Our target is a DUF3145 family protein from Actinomycetes: MTEYSPNACLALGRIADEISAGGPSGHEFLVELGYRVAGIPRGWQAWAVLATGGRSRIRGHGFRAELFDGTGGQARHFAGTARAVTLLGEGATLWISAKVRRDSEDSPDGQLTRLAVDFAAALLDGSLPAHESGDWIRDHLCA

Our starting minibinder is: SEIDEVLAYERRSPLSEEEVFFYGAYAQNLARSGRGSPAEIRRLVRRLRRLARRLGRRDTPRARAVYEAVEALLDGIQ

Co-folded model of the target and the binder:
């Protein structure tokens, strides 16, 4: 079920805060965020659902203007791309975005992809602790 | 088995370029993690090579790029 939010970016940040309260690892955080925001399941079905892009469980506004693509699906895009890094790594995630999905680096979707990959990589290598993830989202993504 | 479920799912509809790539990456992940029997993994790899070759015959830059990427992933499995 998709919920429209007047500020989907702040809703994304609140979900990140909620997940982080449980003290997850960076990997666990990304799995849960992808599930709650983009509907990406655990297990092998994650690979199939990610290949289709997942689905928006949150839609709406609140993202920076340069990230707006006219659809209100930025939360799904961000969380799904971040989840893909846990399975493919940074390079393959960027490659498929650029070569298969044709998201140019300058487009809103391309910029959001880069931000999602940077976010996921930082959580996975520990340079961004999970409890700081909500602030990261608000600082980098929200208007 | 999980691989049987994946093969059954794949048979239900044609896969997009993106889906073939993700399944190639999945197969590599299985092989590296030690999940699945060698025989099951070989079955999955044979099916994916067939799907990848079909993409290569489309003769578009996107399909060829996916074909080459999937072949590289599968070559790492044996």
């Amino acid at each position: 079920m998709t919920e429209y939010s007047p500020n989907a970016c702040l809703a994304l940040g609140r979900i990140a805060d909620e997940i982080s309260a449980g003290g997850p690892s960076g990997h666990e955080f990304l799995v849960e965020l992808g599930y709650r925001v983009a509907g990406i399941p655990r297990g092998w079905q994650a690979w199939a659902v990610l290949a289709t892009g997942g689905r928006s469980r949150i839609r709406g506004h609140g993202f920076r203007a340069e990230l707006f693509d006219g659809t209100g699906g930025q939360a799904r895009h961000f969380a799904g791309t971040a989840r893909a890094v846990t399975l493919l790594g940074e390079g393959a995630t960027l490659w498929i975005s650029a070569k298969v999905r044709r998201d140019s680096e300058d487009s809103p979707d391309g910029q959001l992809t880069r931000l999602a990959v940077d976010f996921a990589a930082a959580l996975l290598d520990g340079s961004l602790p999970a409890h700081e993830s909500g602030d990261w989202i608000r600082d980098h993504l929200c208007a | 088995s999980e691989i049987d479920e994946v093969l059954a799912y794949e048979r239900r509809s044609p896969l997009s370029e993106e889906e073939v790539f993700f399944y190639g990456a999945y197969a590599q992940n299985l092989a590296r993690s030690g999940r699945g029997s060698p025989a099951e993994i070989r079955r999955l790899v044979r099916r994916l090579r067939r799907l990848a070759r079909r993409l290569g015959r489309r003769d578009t830059p996107r399909a060829r790029a996916v074909y080459e990427a999937v072949e590289a992933l599968l070559d790492g499995i044996q």

Let's begin with the site, which is largely helical and hydrophobic. The target offers Trp44, Trp47, Ala48, Leu50 and Ala51 in one stretch, then Leu88, Trp95, Ile96 and Val100 near the basic Lys99, Arg101 and Arg102. Every structure and outcome here is computed, with no experimental confirmation. Each trial makes swaps in the best binder so far, which we'll call the parent sequence.

## Trial 1

We start with Glu2Asp, Phe21Leu and Tyr26Arg. On the target, Glu2 touches Trp44, Phe21 meets Leu88, Trp95 and Ile96, and Tyr26 lies against Trp44 and Trp47. The prediction is that these swaps may render the binder far less potent. No reliable pose emerges, but losing two aromatic rings plausibly costs hydrophobic packing.

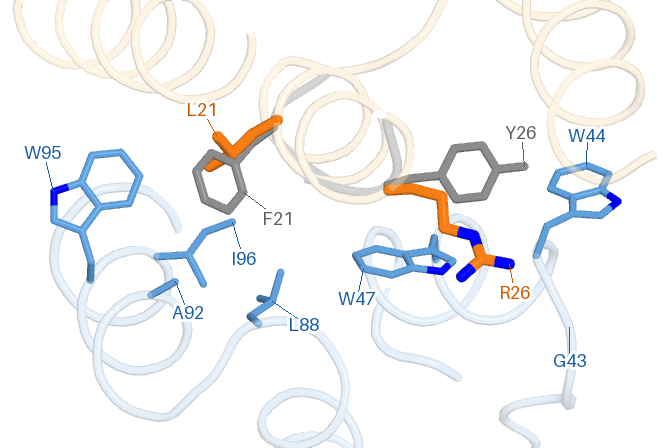
Phe21Leu and Tyr26Arg overlaid on the parent pose near target Trp44, Trp47 and Trp95, with old side chains gray, new ones orange and target residues blue. Here and below, any dashes link polar atoms that lie close in one sampled model; some don't hold up in repeat predictions, and the text doesn't count them.

## Trial 2

Next come Val6Ile, Glu18Arg and Asn29Arg. Val6 touches target Trp44, Asn29 touches target Trp47, and Glu18 forms a salt bridge with target Arg101. Relative to the parent sequence, the predicted interaction is much weaker. The binder's placement is uncertain, so contacts can't tell us why.

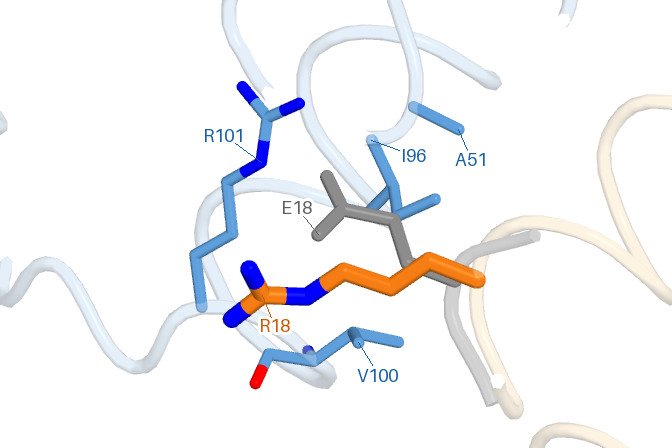
Glu18Arg overlaid on the parent pose near target Val100 and Arg101.

## Trial 3

Now take Glu5Ala, Tyr9Met, Tyr26Phe and Arg62His. The first three positions all contact target Trp44, while Arg62 hydrogen-bonds to the backbone of target Val100. This variant is modelled as a badly compromised binder, without a dependable pose. Lost hydrogen bonds from Glu5 and Arg62 may contribute.

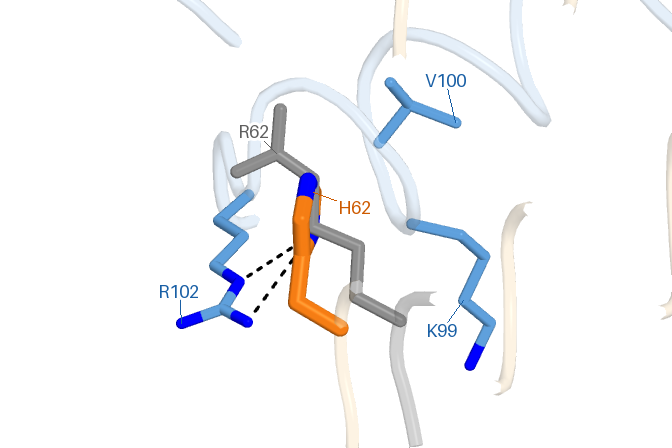
Arg62His beside target Lys99, Val100 and Arg102.

## Trial 4

Glu18Gln, Glu19Leu, Phe22Ile and Tyr23Phe all fall in the binder's second helix. Both glutamates touch target Ala51, Tyr23 touches target Ala48, and Phe22 sits among target Trp47, Leu50, Ala51, Leu88 and Ile96. Our computed binding verdict: greatly improved, and all four carry forward.

Gln18 gives up the salt bridge and hydrogen-bonds to the backbone of target Leu50. Ile22 keeps the same neighbours, Phe23 adds target Trp47 and Ala51, and binder Tyr9 gains hydrogen bonds. Leu19 probably suits the target's nonpolar Ala51 better than a charge does, though no swap can take sole credit.

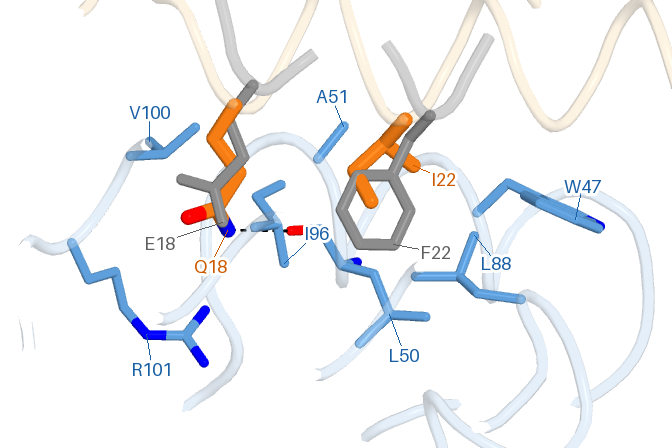
Phe22Ile and Glu18Gln among target Leu50, Ala51 and Ile96.

## Trial 5

Consider Glu2Tyr, Glu5Arg, Ala25Val and Tyr26Ala. The glutamates rest on target Trp44, Tyr26 rests on target Trp47, and Ala25 grazes that same ring. These swaps may leave the binder far less potent, the prediction suggests. We get no trustworthy pose, but shrinking Tyr26 could uncover the tryptophan.

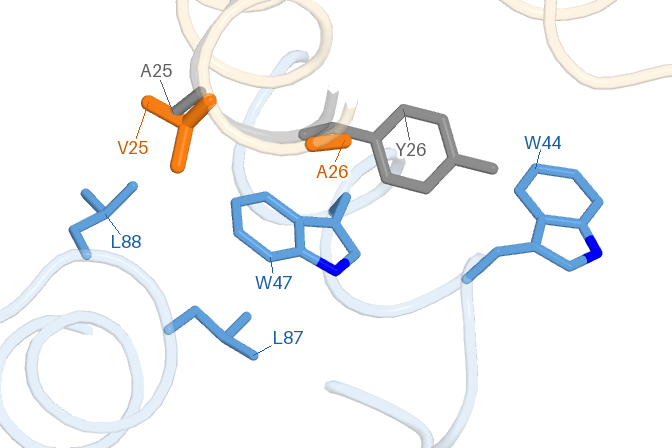
Tyr26Ala and Ala25Val overlaid on the parent pose near target Trp44, Trp47 and Leu88.

## Trial 6

Here we have Ser13His, Phe23Leu and Asn29Ile. Ser13, in a loop, brushes target Thr52, while Phe23 and Asn29 both meet target Trp47. Against the parent sequence, the modelled interaction is much weaker, and its geometry is unresolved. Perhaps leucine cannot replace the flat face of Phe23.

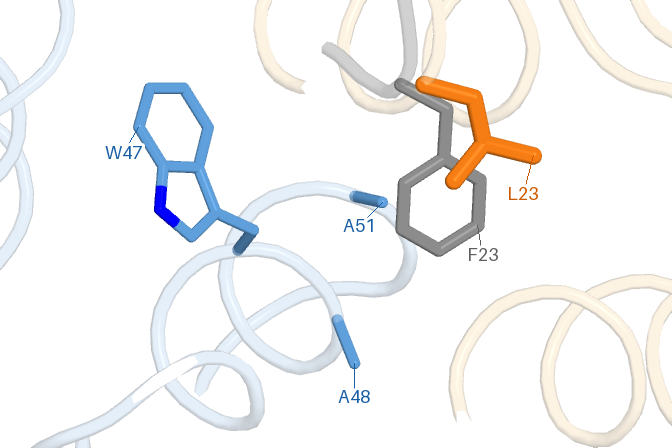
Phe23Leu overlaid on the parent pose near target Trp47, Ala48 and Ala51.

## Trial 7

What about Tyr9Arg with Leu19Ile? Tyr9, in the first helix, leans on target Trp44 and hydrogen-bonds to the target's Thr52 and Ala48 backbone. Leu19 covers target Ala51. The variant is predicted to be severely compromised. With no firm pose, we can only suspect that arginine replaces the ring poorly.

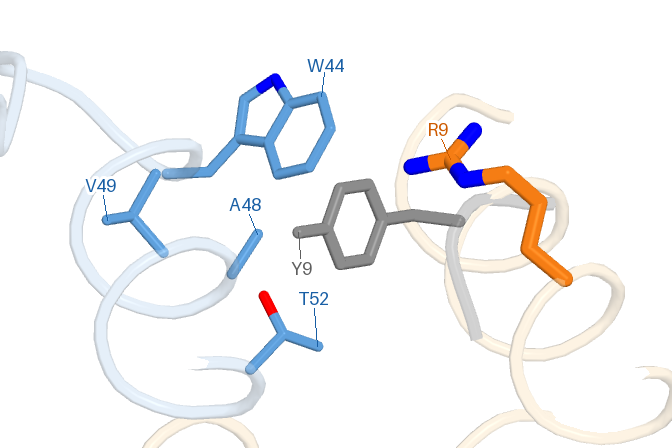
Tyr9Arg overlaid on the parent pose near target Trp44, Ala48 and Thr52.

## Trial 8

Tyr9Arg returns, with Leu19Ala and Phe23Ile. Between them, the old residues cover target Trp44, Trp47, Ala48 and Ala51. The predicted verdict on binding: much worse, again with no clear pose. Suspicion falls on the shared arginine, but it is never tested alone.

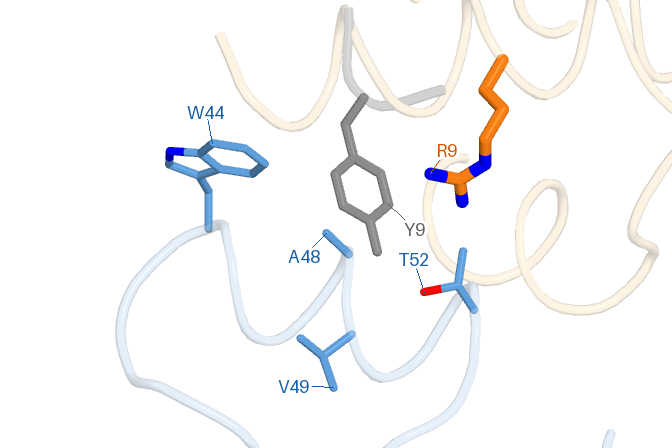
Tyr9Arg superimposed on the parent pose beside target Trp44, Ala48 and Val49.

## Trial 9

Back in the second helix, we try Glu17Met, Gln18Ala and Ile22Tyr. Glu17 skims target Val100, Gln18 bonds to the backbone of target Leu50, and Ile22 occupies the hydrophobic patch around target Leu88. By prediction, these swaps may render the binder more potent, and they join the parent sequence.

Tyr22 keeps isoleucine's partners, Ala18 touches target Ala51, and Met17 makes no lasting contact. Binder Phe21 regains target Leu88, although binder Tyr9 loses its hydrogen bonds. The helix may simply seat better with this combination.

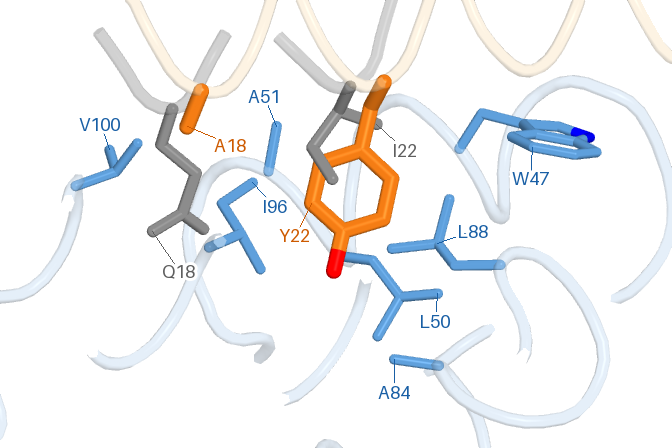
Ile22Tyr and Gln18Ala among target Leu50, Ala51 and Leu88.

## Trial 10

Now come Tyr22Arg and Arg62Glu. Tyr22 sits in that patch, while Arg62, in the fourth helix, bonds to the backbone of target Lys99 and Val100. The computed interaction is far weaker than the parent's, with no convincing pose. Burying a charge is probably costly, and glutamate cannot donate arginine's hydrogen bonds.

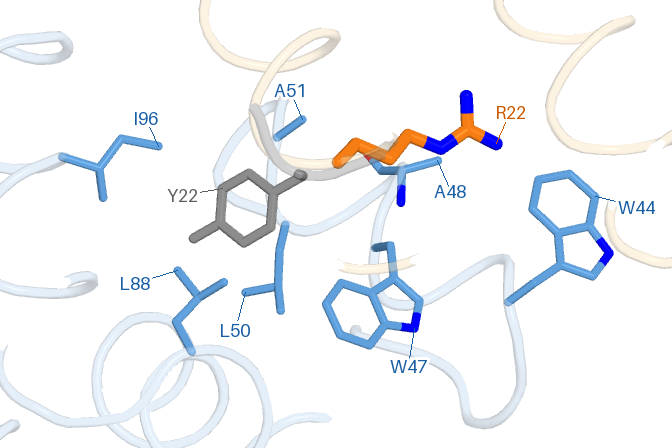
Tyr22Arg overlaid on the parent pose near target Trp47, Leu50 and Leu88.

## Trial 11

Tyr22Met and Arg62Trp alter the same patch and backbone contacts. This variant is expected to be a heavily compromised binder. Its placement is unclear, but hydrophobicity alone seems insufficient at one or both positions.

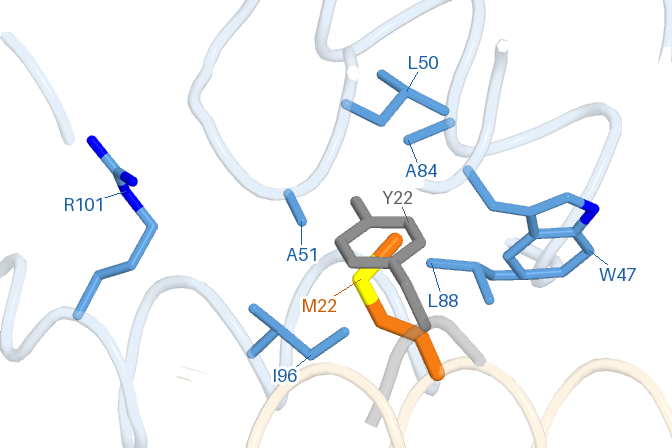
Tyr22Met among target Leu50, Leu88 and Ile96.

## Trial 12

Tyr22Trp comes with Asn29Leu, and both old residues touch target Trp47. Our modelled binding verdict: sharply worsened. Without a secure pose, we can only guess that tryptophan is too bulky or that the polar Asn29 matters.

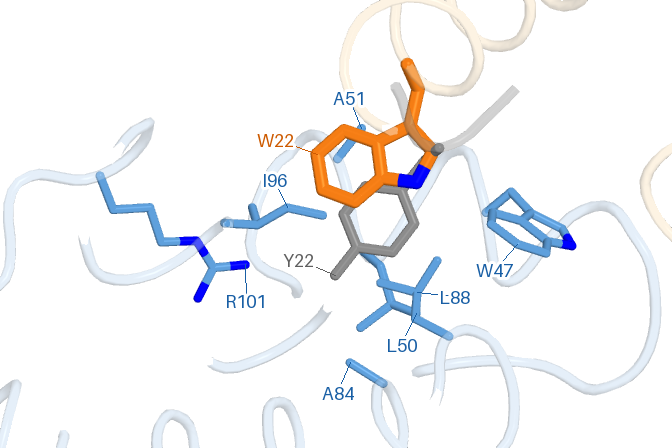
Tyr22Trp among target Trp47, Ala84 and Leu88.

## Trial 13

Val6Ile adds a carbon beside target Trp44, and Tyr22Phe removes a hydroxyl at the hydrophobic patch. The pair may make the binder far less potent, according to the prediction.

Ile6 keeps its contact, but Phe22 loses target Ile96, binder Ala18 leaves target Ala51, and binder Phe21 leaves target Trp95. Either swap might shift how the second helix sits.

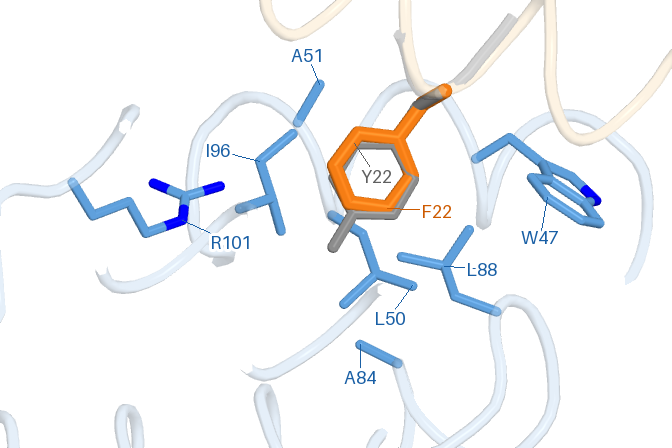
Tyr22Phe among target Leu50, Leu88 and Ile96.

## Trial 14

Take Ala18Arg, Leu19Glu, Asn29Ile and Tyr67Leu. Ala18 and Leu19 touch target Ala51, Asn29 touches target Trp47, and Tyr67 has no regular partner. Relative to the parent sequence, the predicted interaction is much weaker.

Arg18 lands near target Arg101, and Glu19 lacks leucine's contact with target Ala48. Contacts at the other two positions are unchanged. Charge repulsion is a plausible cause, and would fit Trial 2 too.

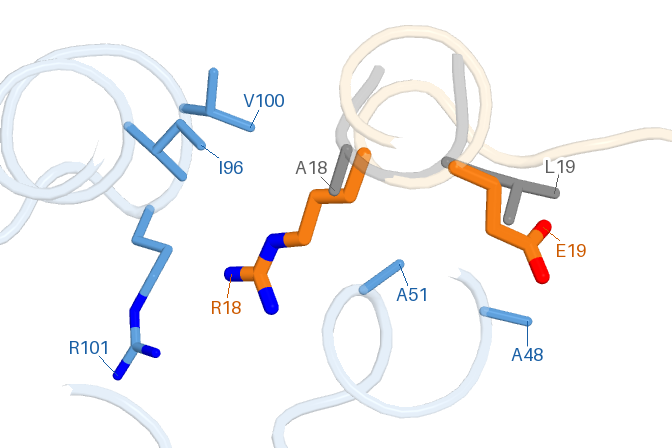
Ala18Arg and Leu19Glu near target Ala48, Ala51 and Arg101.

## Trial 15

Next are Tyr26Phe and Ala65Asp. Tyr26 lies against target Trp44 and Trp47, and Ala65 just reaches target Trp95. The variant is modelled as a roughly equivalent binder, so the parent sequence stays.

Phe26 holds both tryptophans, suggesting that the ring matters more than the hydroxyl. Asp65 forms a salt bridge with target Lys99, with no evident net benefit.

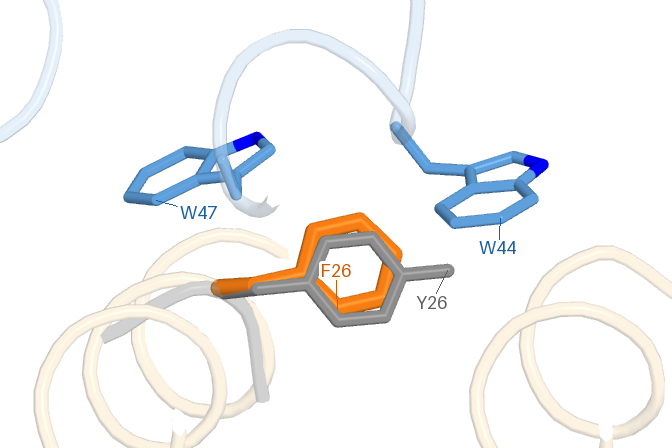
Tyr26Phe against target Trp44 and Trp47.

## Trial 16

Asp4Glu and Glu10Leu change first-helix residues that make no consistent target contact. The computed binding verdict: improved, and both are kept.

Neither new residue engages the target, while binder Leu19 loses its contacts and binder Tyr22 loses target Trp47. The contacts don't explain this gain, though a steadier helix is one possibility.

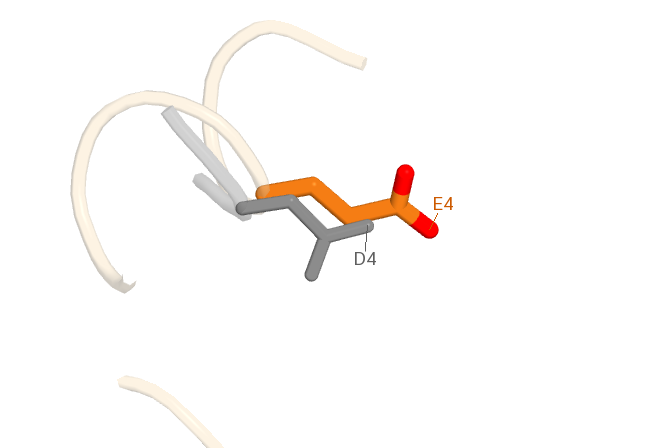
Asp4Glu, with no target residue close enough to draw.

## What the target wants

That gives us our best design, predicted to bind far better than the start: SEIEEVLAYLRRSPLSMALVFYFGAYAQNLARSGRGSPAEIRRLVRRLRRLARRLGRRDTPRARAVYEAVEALLDGIQ

It carries Asp4Glu, Glu10Leu, Glu17Met, Glu18Ala, Glu19Leu, Phe22Tyr and Tyr23Phe.

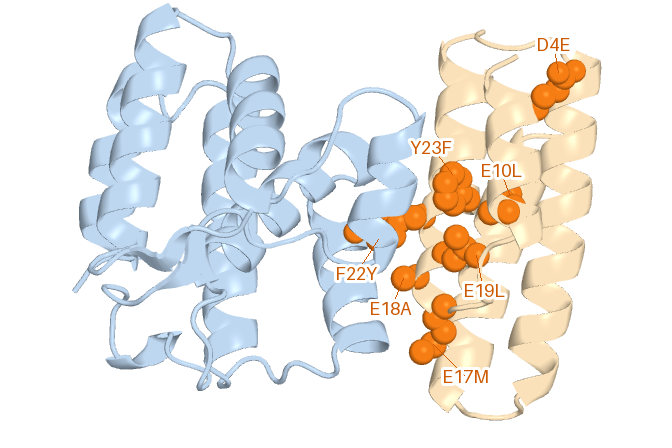
The whole final complex, with the target pale blue, the binder pale orange and changed side chains as orange spheres.

So what do the predictions favor? Above all, they favor an aromatic binder face: Tyr9, Phe23 and a ring at 26 around target Trp44 and Trp47, Phe21 against target Trp95, and Tyr22 by target Leu50 and Leu88. They also favor uncharged residues at binder positions 18 and 19, with Asn29 kept beside target Trp47 and Arg62 kept for backbone hydrogen bonds.

They disfavor arginine at binder positions 9, 18, 22 and 26, and replacing the rings at 21, 23 or 26 with aliphatic side chains. Because the swaps always come in groups, take each preference as an inference.